# Tuning a minibinder against an SRPBCC family protein

A proline in a loop of the target, an SRPBCC family protein, meets the starting binder through both its ring and its backbone. On one side lies a strand with neighboring cysteines, and on the other a helical surface of leucines, valine and arginines. The binder has 73 residues in three helices. All structures are predictions, and every outcome comes from computed assessments of their interfaces, not from measurement.

Target sequence: MSSLTVTATPRSSAPAAVVYAALLDAESWPSWSSYYEVEWDLPARVDRPARAGDRRTVCSRVGRVCCRERIVELVPDWRFSYEQAAGPFESHRGSVDLARVSDGGTDVTWSAIYRHALPLLNTVRRQRLQILVHDLASYANSIVSRHS

Starting binder: MELTEEEKKRAEEIADRILEEAEKAGYFNFDEDQPNAEEKVARKFIDAVKKEMDLSPEKQEKAILFMYRKVFL

The two are predicted to dock like this:
Amino acid sequence: MSSLTVTATPRSSAPAAVVYAALLDAESWPSWSSYYEVEWDLPARVDRPARAGDRRTVCSRVGRVCCRERIVELVPDWRFSYEQAAGPFESHRGSVDLARVSDGGTDVTWSAIYRHALPLLNTVRRQRLQILVHDLASYANSIVSRHS
Amino acid sequence: MELTEEEKKRAEEIADRILEEAEKAGYFNFDEDQPNAEEKVARKFIDAVKKEMDLSPEKQEKAILFMYRKVFL
Repeated sequence: MSSLTVTATPRSSAPAAVVYAALLDAESWPSWSSYYEVEWDLPARVDRPARAGDRRTVCSRVGRVCCRERIVELVPDWRFSYEQAAGPFESHRGSVDLARVSDGGTDVTWSAIYRHALPLLNTVRRQRLQILVHDLASYANSIVSRHS
Repeated sequence: MELTEEEKKRAEEIADRILEEAEKAGYFNFDEDQPNAEEKVARKFIDAVKKEMDLSPEKQEKAILFMYRKVFL
């Protein structure tokens, strides 16, 4: 049994606050990512900000492969980190770390760790992360363009 | 050695069948104790490619990854 660590760092022209807000906006995820559904697991989510320990359900493009994630750490505009609480992997955790660039943009680093028994699948796991973080960066760009 | 269009179509049919069977068996219902559903499905792809497709080992790997992308990417 081995583990895979995957990381990718595209650059967005958007400020870090825009990227961070997109991560928390569960309803937006189907519009920019391959996820069919992302929902916070709290009944009245709107009554307080998200925080460590909060959970959300994420479901893949086919809509039937779902994971329940628990938030590990939120540092507004800097870090969104999570781990699998229930789902299809033996174990999984990830982090999005945001670094401001001098021109006002953001380097968006998504790192993910999987415990994995089938190394032949690692190519696709790397590809999935690369696509996901690129789509996040691009979506954040599009938000700025719509409001500029 | 790329997969032919016929091989891709067959791989998609197999992946769809396996996904439907996994859903009916509750593999993706995390309210039940179904750990490692990803690995279980991927092993079924491996077994099905070997049993149901007449492919070289290199093409078998390509077919397995094609199926995995369809379901998990």

Each trial changes the binder and is compared with the working design, the best so far.

## Trial 1

Changing phenylalanine 30 to valine, glutamate 32 to glycine and proline 35 to serine makes the modelled interaction stronger, and this becomes the working design. All three lie in the loop after the binder's first helix. Val30 still rests against target Cys66, Cys67 and Arg68 but no longer reaches Ala86, while positions 32 and 35 make no lasting contact before or after.

Nearby, binder Phe28 gains a backbone hydrogen bond with target Cys66, and binder Gln34 bonds to the backbone of target Cys66 and Gly87. A smaller side chain and a more flexible loop may allow this closer fit, though no single change can be credited.

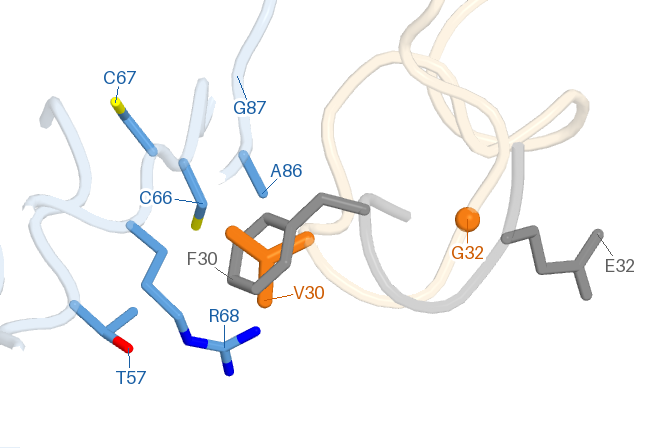
Phenylalanine 30 to valine and glutamate 32 to glycine near target Cys66, Cys67 and Arg68, with old side chains gray, new ones orange and target residues blue. Only one of the repeated predictions is pictured each time, with dashes for its possible hydrogen bonds; the text counts only contacts that most of the models share.

## Trial 2

With phenylalanine 28 to glutamate, valine 30 to tyrosine and valine 71 to isoleucine, the modelled interaction is much weaker, and the binder cannot be placed reliably. Binder Phe28 had covered target Val65, a nonpolar partner that probably suits a carboxylate poorly. Tyrosine also returns bulk to position 30, whereas binder Val71 had only grazed the target.

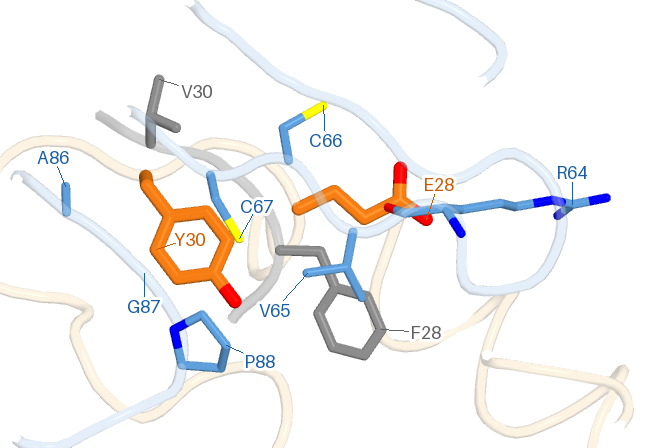
Valine 30 to tyrosine and phenylalanine 28 to glutamate near target Val65, Cys66 and Cys67.

## Trial 3

Asparagine 36 to histidine and glutamate 38 to leucine weaken the modelled interaction sharply. Binder Glu38, early in the second helix, had formed a salt bridge with target Arg125 and a backbone hydrogen bond with Pro88. Leucine lies against target Pro88, Phe89 and Leu121 but makes neither bond, suggesting that nonpolar contact cannot replace the charge. Binder His36 loses the faint contacts of the asparagine.

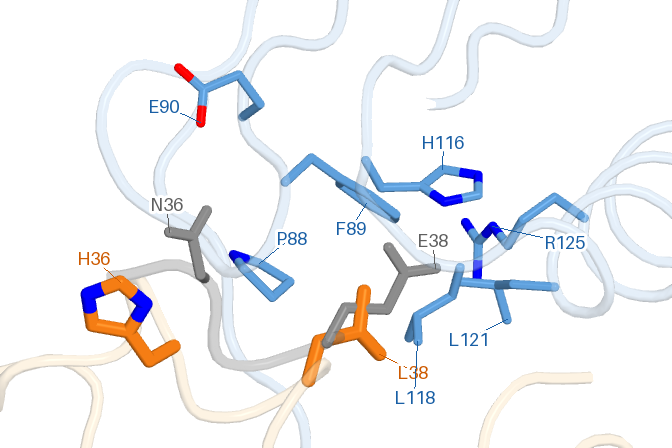
Glutamate 38 to leucine and asparagine 36 to histidine near target Pro88, Phe89 and Arg125.

## Trial 4

Phenylalanine 28 to methionine, together with asparagine 36 to aspartate, gives a much weaker modelled interaction. Binder Met28 keeps the contact with target Val65 and the bond to Cys66, but the binder sits differently. Its Val30 leaves target Cys66 and Arg68, and its Gln34 releases Cys66. The flexible methionine may steady the loop less well than a ring, or Asp36 may be repelled by target Glu90.

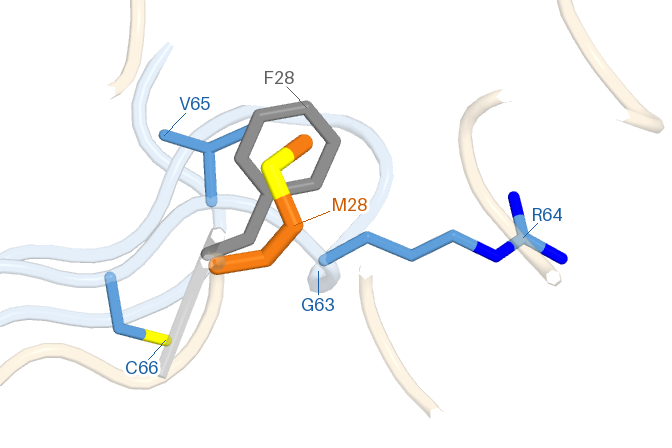
Phenylalanine 28 to methionine near target Arg64, Val65 and Cys66.

## Trial 5

The modelled interaction weakens greatly with isoleucine 64 to methionine and arginine 69 to glutamate, both in the binder's third helix. Met64 gains contact with target Leu120 and Leu121. Glu69, however, loses the arginine's contact with target Val124 and its hydrogen bond to Gln127, and binder Leu73 leaves target Gln127 and Ile131. The shorter, oppositely charged side chain may loosen the end of the helix.

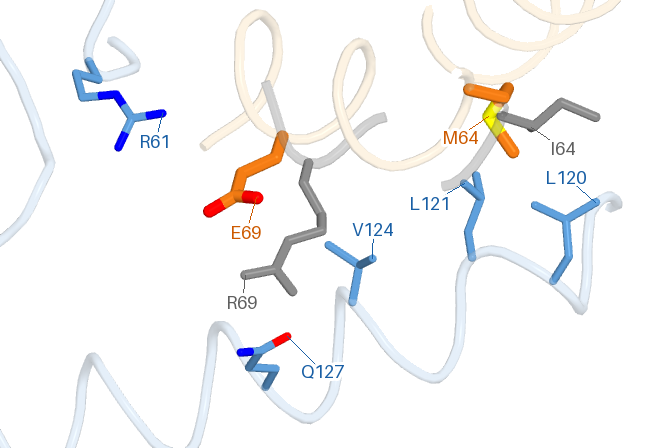
Arginine 69 to glutamate and isoleucine 64 to methionine near target Leu120, Val124 and Gln127.

## Trial 6

Tyrosine 27 to arginine, glutamine 34 to asparagine and arginine 69 to glutamine leave the modelled interaction weaker. Binder position 27 has no stable contact in either form. Asn34 keeps the hydrogen bond to target Gly87 but not the one to Cys66, perhaps because it is too short to span both. Binder Gln69 stays against target Val124 but does not bond to Gln127.

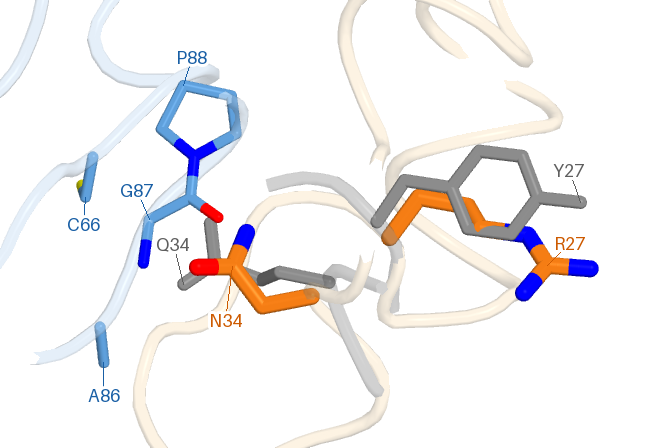
Glutamine 34 to asparagine and tyrosine 27 to arginine near target Cys66 and Gly87.

## Trial 7

After asparagine 36 to threonine, glutamate 39 to leucine and arginine 43 to alanine, the modelled interaction is far weaker. Binder Leu39 takes up the contact with target Leu118 that is lost at position 43, while Thr36 only brushes target Pro88. The hydrogen bonds from binder Phe28 and Gln34 to the target backbone disappear. That may explain the decline, but the local contacts do not show which change disturbs the loop.

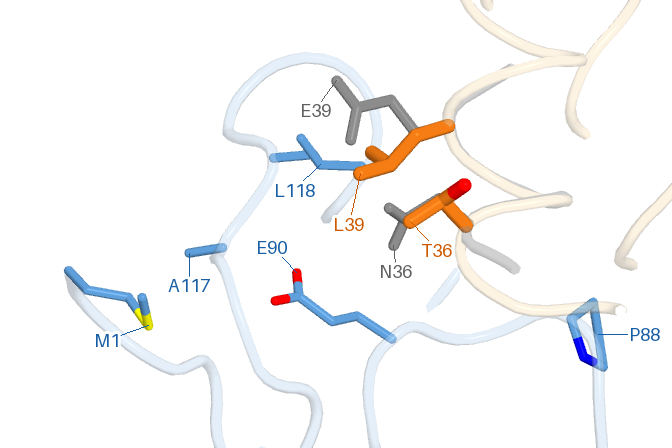
Glutamate 39 to leucine and asparagine 36 to threonine near target Pro88, Glu90 and Leu118.

## Trial 8

Combining glutamate 23 to arginine, glutamine 34 to methionine and glutamate 38 to arginine weakens the modelled interaction severely, leaving no trustworthy arrangement of the complex. The new arginines replace binder glutamates that sat near target Arg64 and Arg125, so repulsion is plausible. Methionine also lacks the amide that binder Gln34 offers to the target backbone.

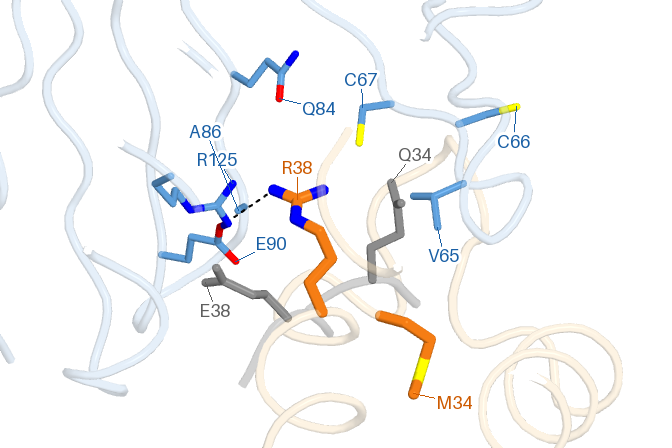
Glutamate 38 to arginine and glutamine 34 to methionine near target Cys66, Glu90 and Arg125.

## Trial 9

Tyrosine 68 to leucine and lysine 70 to leucine strengthen the modelled interaction, and the variant becomes the working design. Binder Tyr68 had rested on target Leu121 and Val124, and Leu68 keeps these while adding Leu120. Binder position 70 only skims target Val62 with either residue.

Binder Glu61 now reaches target Leu120, binder Leu65 trades target Leu121 for Thr123, and binder Glu38 gains target Leu121. A compact aliphatic side chain may let the third helix settle better on this nonpolar surface, although the two changes are not tested separately.

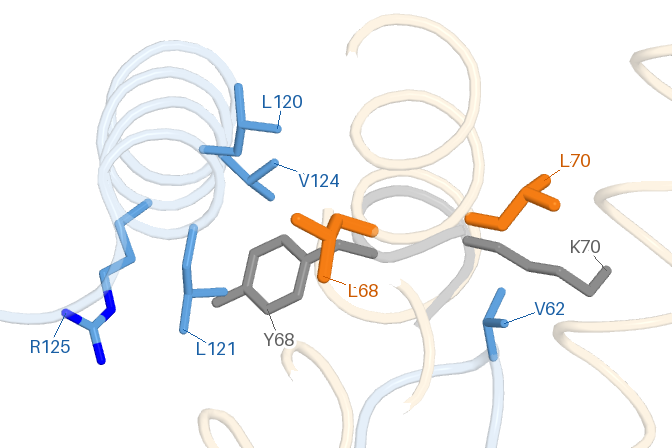
Tyrosine 68 to leucine and lysine 70 to leucine near target Val62, Leu120, Leu121 and Val124.

## Trial 10

Leucine 70 to tryptophan, valine 71 to lysine and leucine 73 to histidine produce a far weaker modelled interaction, with no dependable placement of the binder. Its terminal Leu73 had nestled among target Val124, Gln127, Arg128 and Ile131, where a polar ring may fit poorly. Added bulk and charge at binder positions 70 and 71, near target Val62, could also contribute.

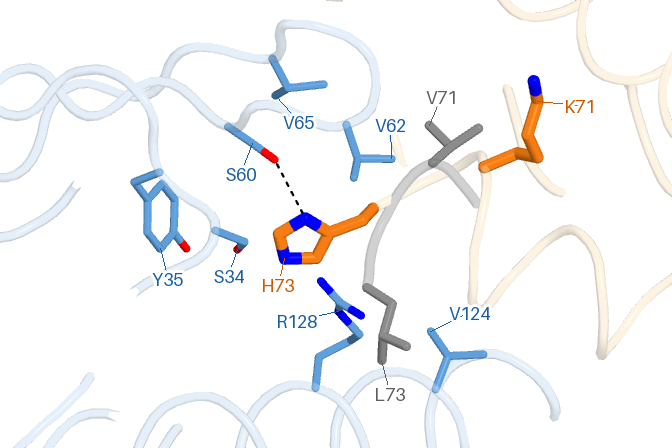
Leucine 73 to histidine and valine 71 to lysine near target Val62, Val124 and Arg128.

## Trial 11

With leucine 65 to isoleucine and leucine 73 to phenylalanine, the modelled interaction again becomes much weaker. Binder Ile65 contacts target Leu120 and Val124 in place of Thr123. Binder Phe73 gives up the leucine's close fit and only grazes target Ser34, Ser60 and Arg128. Since phenylalanine is also hydrophobic, shape probably matters at this position.

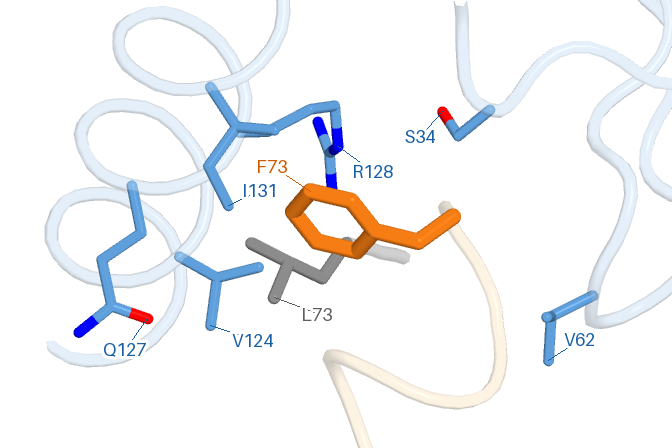
Leucine 73 to phenylalanine near target Val124, Gln127, Arg128 and Ile131.

## Trial 12

Phenylalanine 28 to methionine and glutamine 34 to lysine markedly weaken the modelled interaction. The binder moves, taking Met28 from target Val65 and Cys66 over to Pro88 and Phe89. Binder Lys34 bonds to target Gly87 but not Cys66, and binder Val30 leaves the strand altogether. Both variants with Met28 are displaced, which suggests that the phenyl ring helps position the loop.

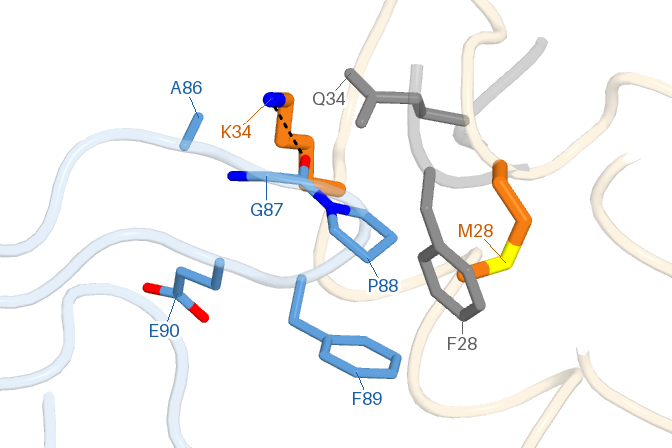
Glutamine 34 to lysine and phenylalanine 28 to methionine, overlaid near target Gly87, Pro88 and Phe89.

## Trial 13

A large drop in the strength of the modelled interaction follows glutamate 38 to leucine and leucine 68 back to tyrosine. Binder Leu38 preserves the backbone bond to target Pro88 and the contacts with Phe89 and Leu121, but loses the salt bridges to Arg125 and now also Arg128. Binder Tyr68 touches the same target residues as the leucine. As in trial 3, the missing carboxylate is the likelier cause.

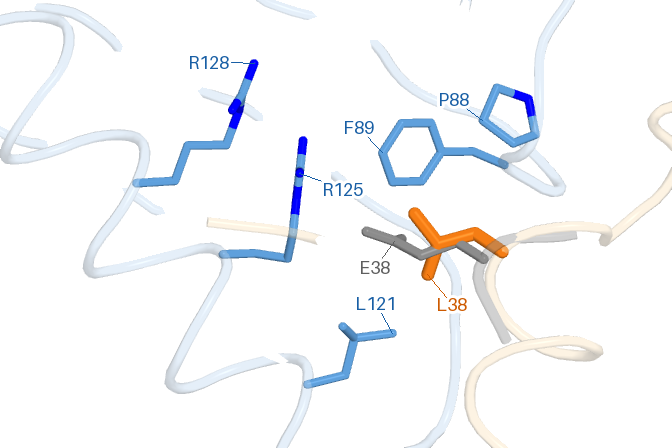
Glutamate 38 to leucine near target Phe89, Leu121, Arg125 and Arg128.

## Trial 14

Leucine 19 to tyrosine, glutamate 23 to tyrosine and arginine 69 to histidine make the modelled interaction far weaker. In the binder's first helix, Tyr19 gains contact with target Arg64 and bonds to its backbone, but Tyr23 forfeits the salt bridge to that residue. Binder His69 keeps the bond to target Gln127 and adds Val124 and Arg128. These gains apparently fail to offset the lost charge pair and the loss of binder loop bonds to target Cys66 and Gly87.

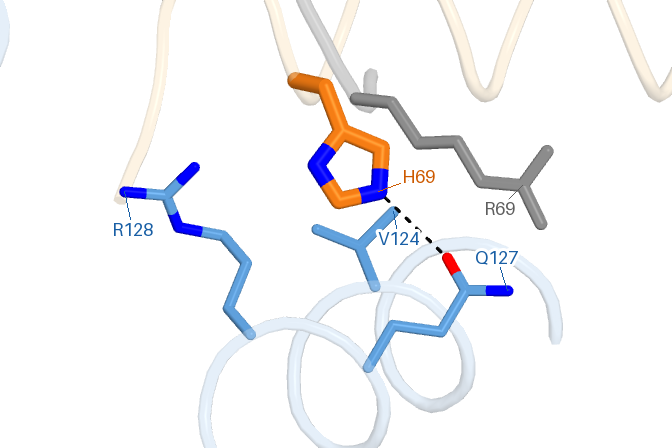
Arginine 69 to histidine near target Val124, Gln127 and Arg128.

## Trial 15

When phenylalanine 28 to histidine accompanies arginine 69 to glutamine, the modelled interaction is substantially weaker. Binder His28 lies against target Arg64, giving up Val65 and the bond to Cys66, so a smaller, polar ring seems a poor substitute. Binder Gln69 bonds to target Gln127 this time, yet binder Leu73 loses target Gln127 and Arg128.

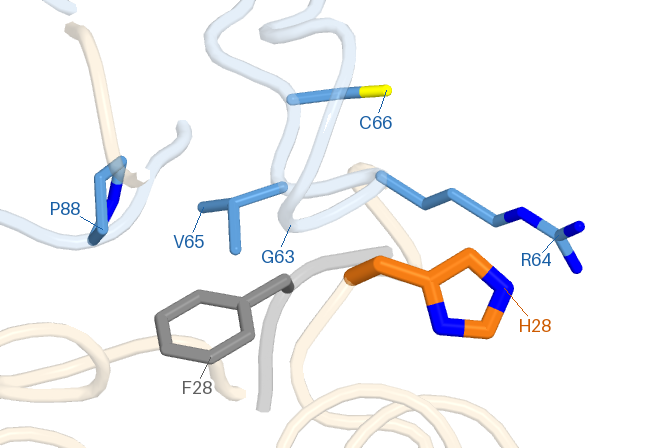
Phenylalanine 28 to histidine near target Arg64, Val65 and Cys66.

## Trial 16

Alanine 37 to isoleucine, glutamate 61 to phenylalanine and leucine 70 to methionine weaken the modelled interaction greatly, and the binder's position becomes uncertain. Binder Ala37 had sat against target Pro88 with a backbone hydrogen bond, a close approach that a branched side chain could obstruct. Binder Glu61 had touched target Leu120 and binder Leu70 was peripheral, but neither change can be ruled out.

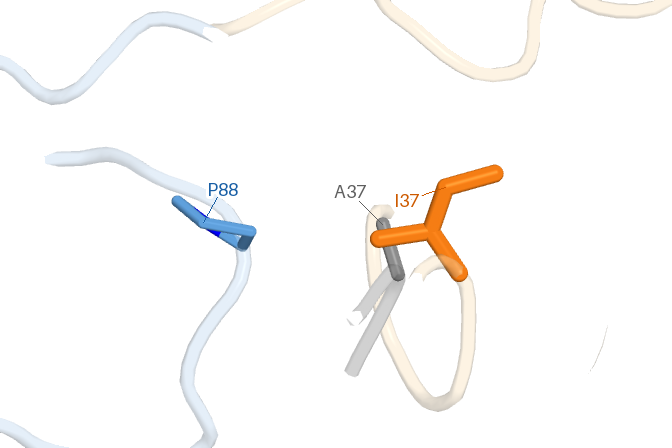
Alanine 37 to isoleucine beside target Pro88.

## The final design

The best design comes from trial 9 and carries Val30, Gly32, Ser35, Leu68 and Leu70. Its modelled interaction is much stronger than that of the starting binder, and its interface is predicted with confidence.

Final binder: MELTEEEKKRAEEIADRILEEAEKAGYFNVDGDQSNAEEKVARKFIDAVKKEMDLSPEKQEKAILFMLRLVFL

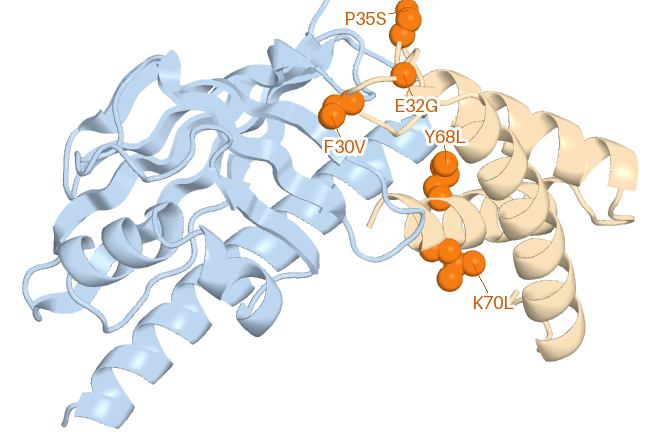
The whole final complex, with the target pale blue, the binder pale orange and side chains that differ from the start shown as orange spheres.

## What the target asks of a binder

Because changes always come in groups, preferences at single positions are inferences. Along target Val65 to Arg68, the predictions favor a binder loop with a nonpolar ring at position 28, a compact valine at 30, and a glutamine at 34 that links the backbones of target Cys66 and Gly87. At target Pro88 they favor a small residue at binder position 37, followed by Glu38 to pair with target Arg125 and Arg128. Binder Glu23 offers a similar partner to target Arg64.

On the target's helical surface, from Leu120 to Ile131, the predictions favor leucines at binder positions 68 and 73, with Arg69 reaching target Gln127. They disfavor neutralizing or reversing the charge of binder Glu23 or Glu38, placing a ring at position 73, and replacing Phe28, Gln34 or Asn36 with the residues tried. New contacts elsewhere do not appear to compensate when the binder loop loses its bonds to the target backbone.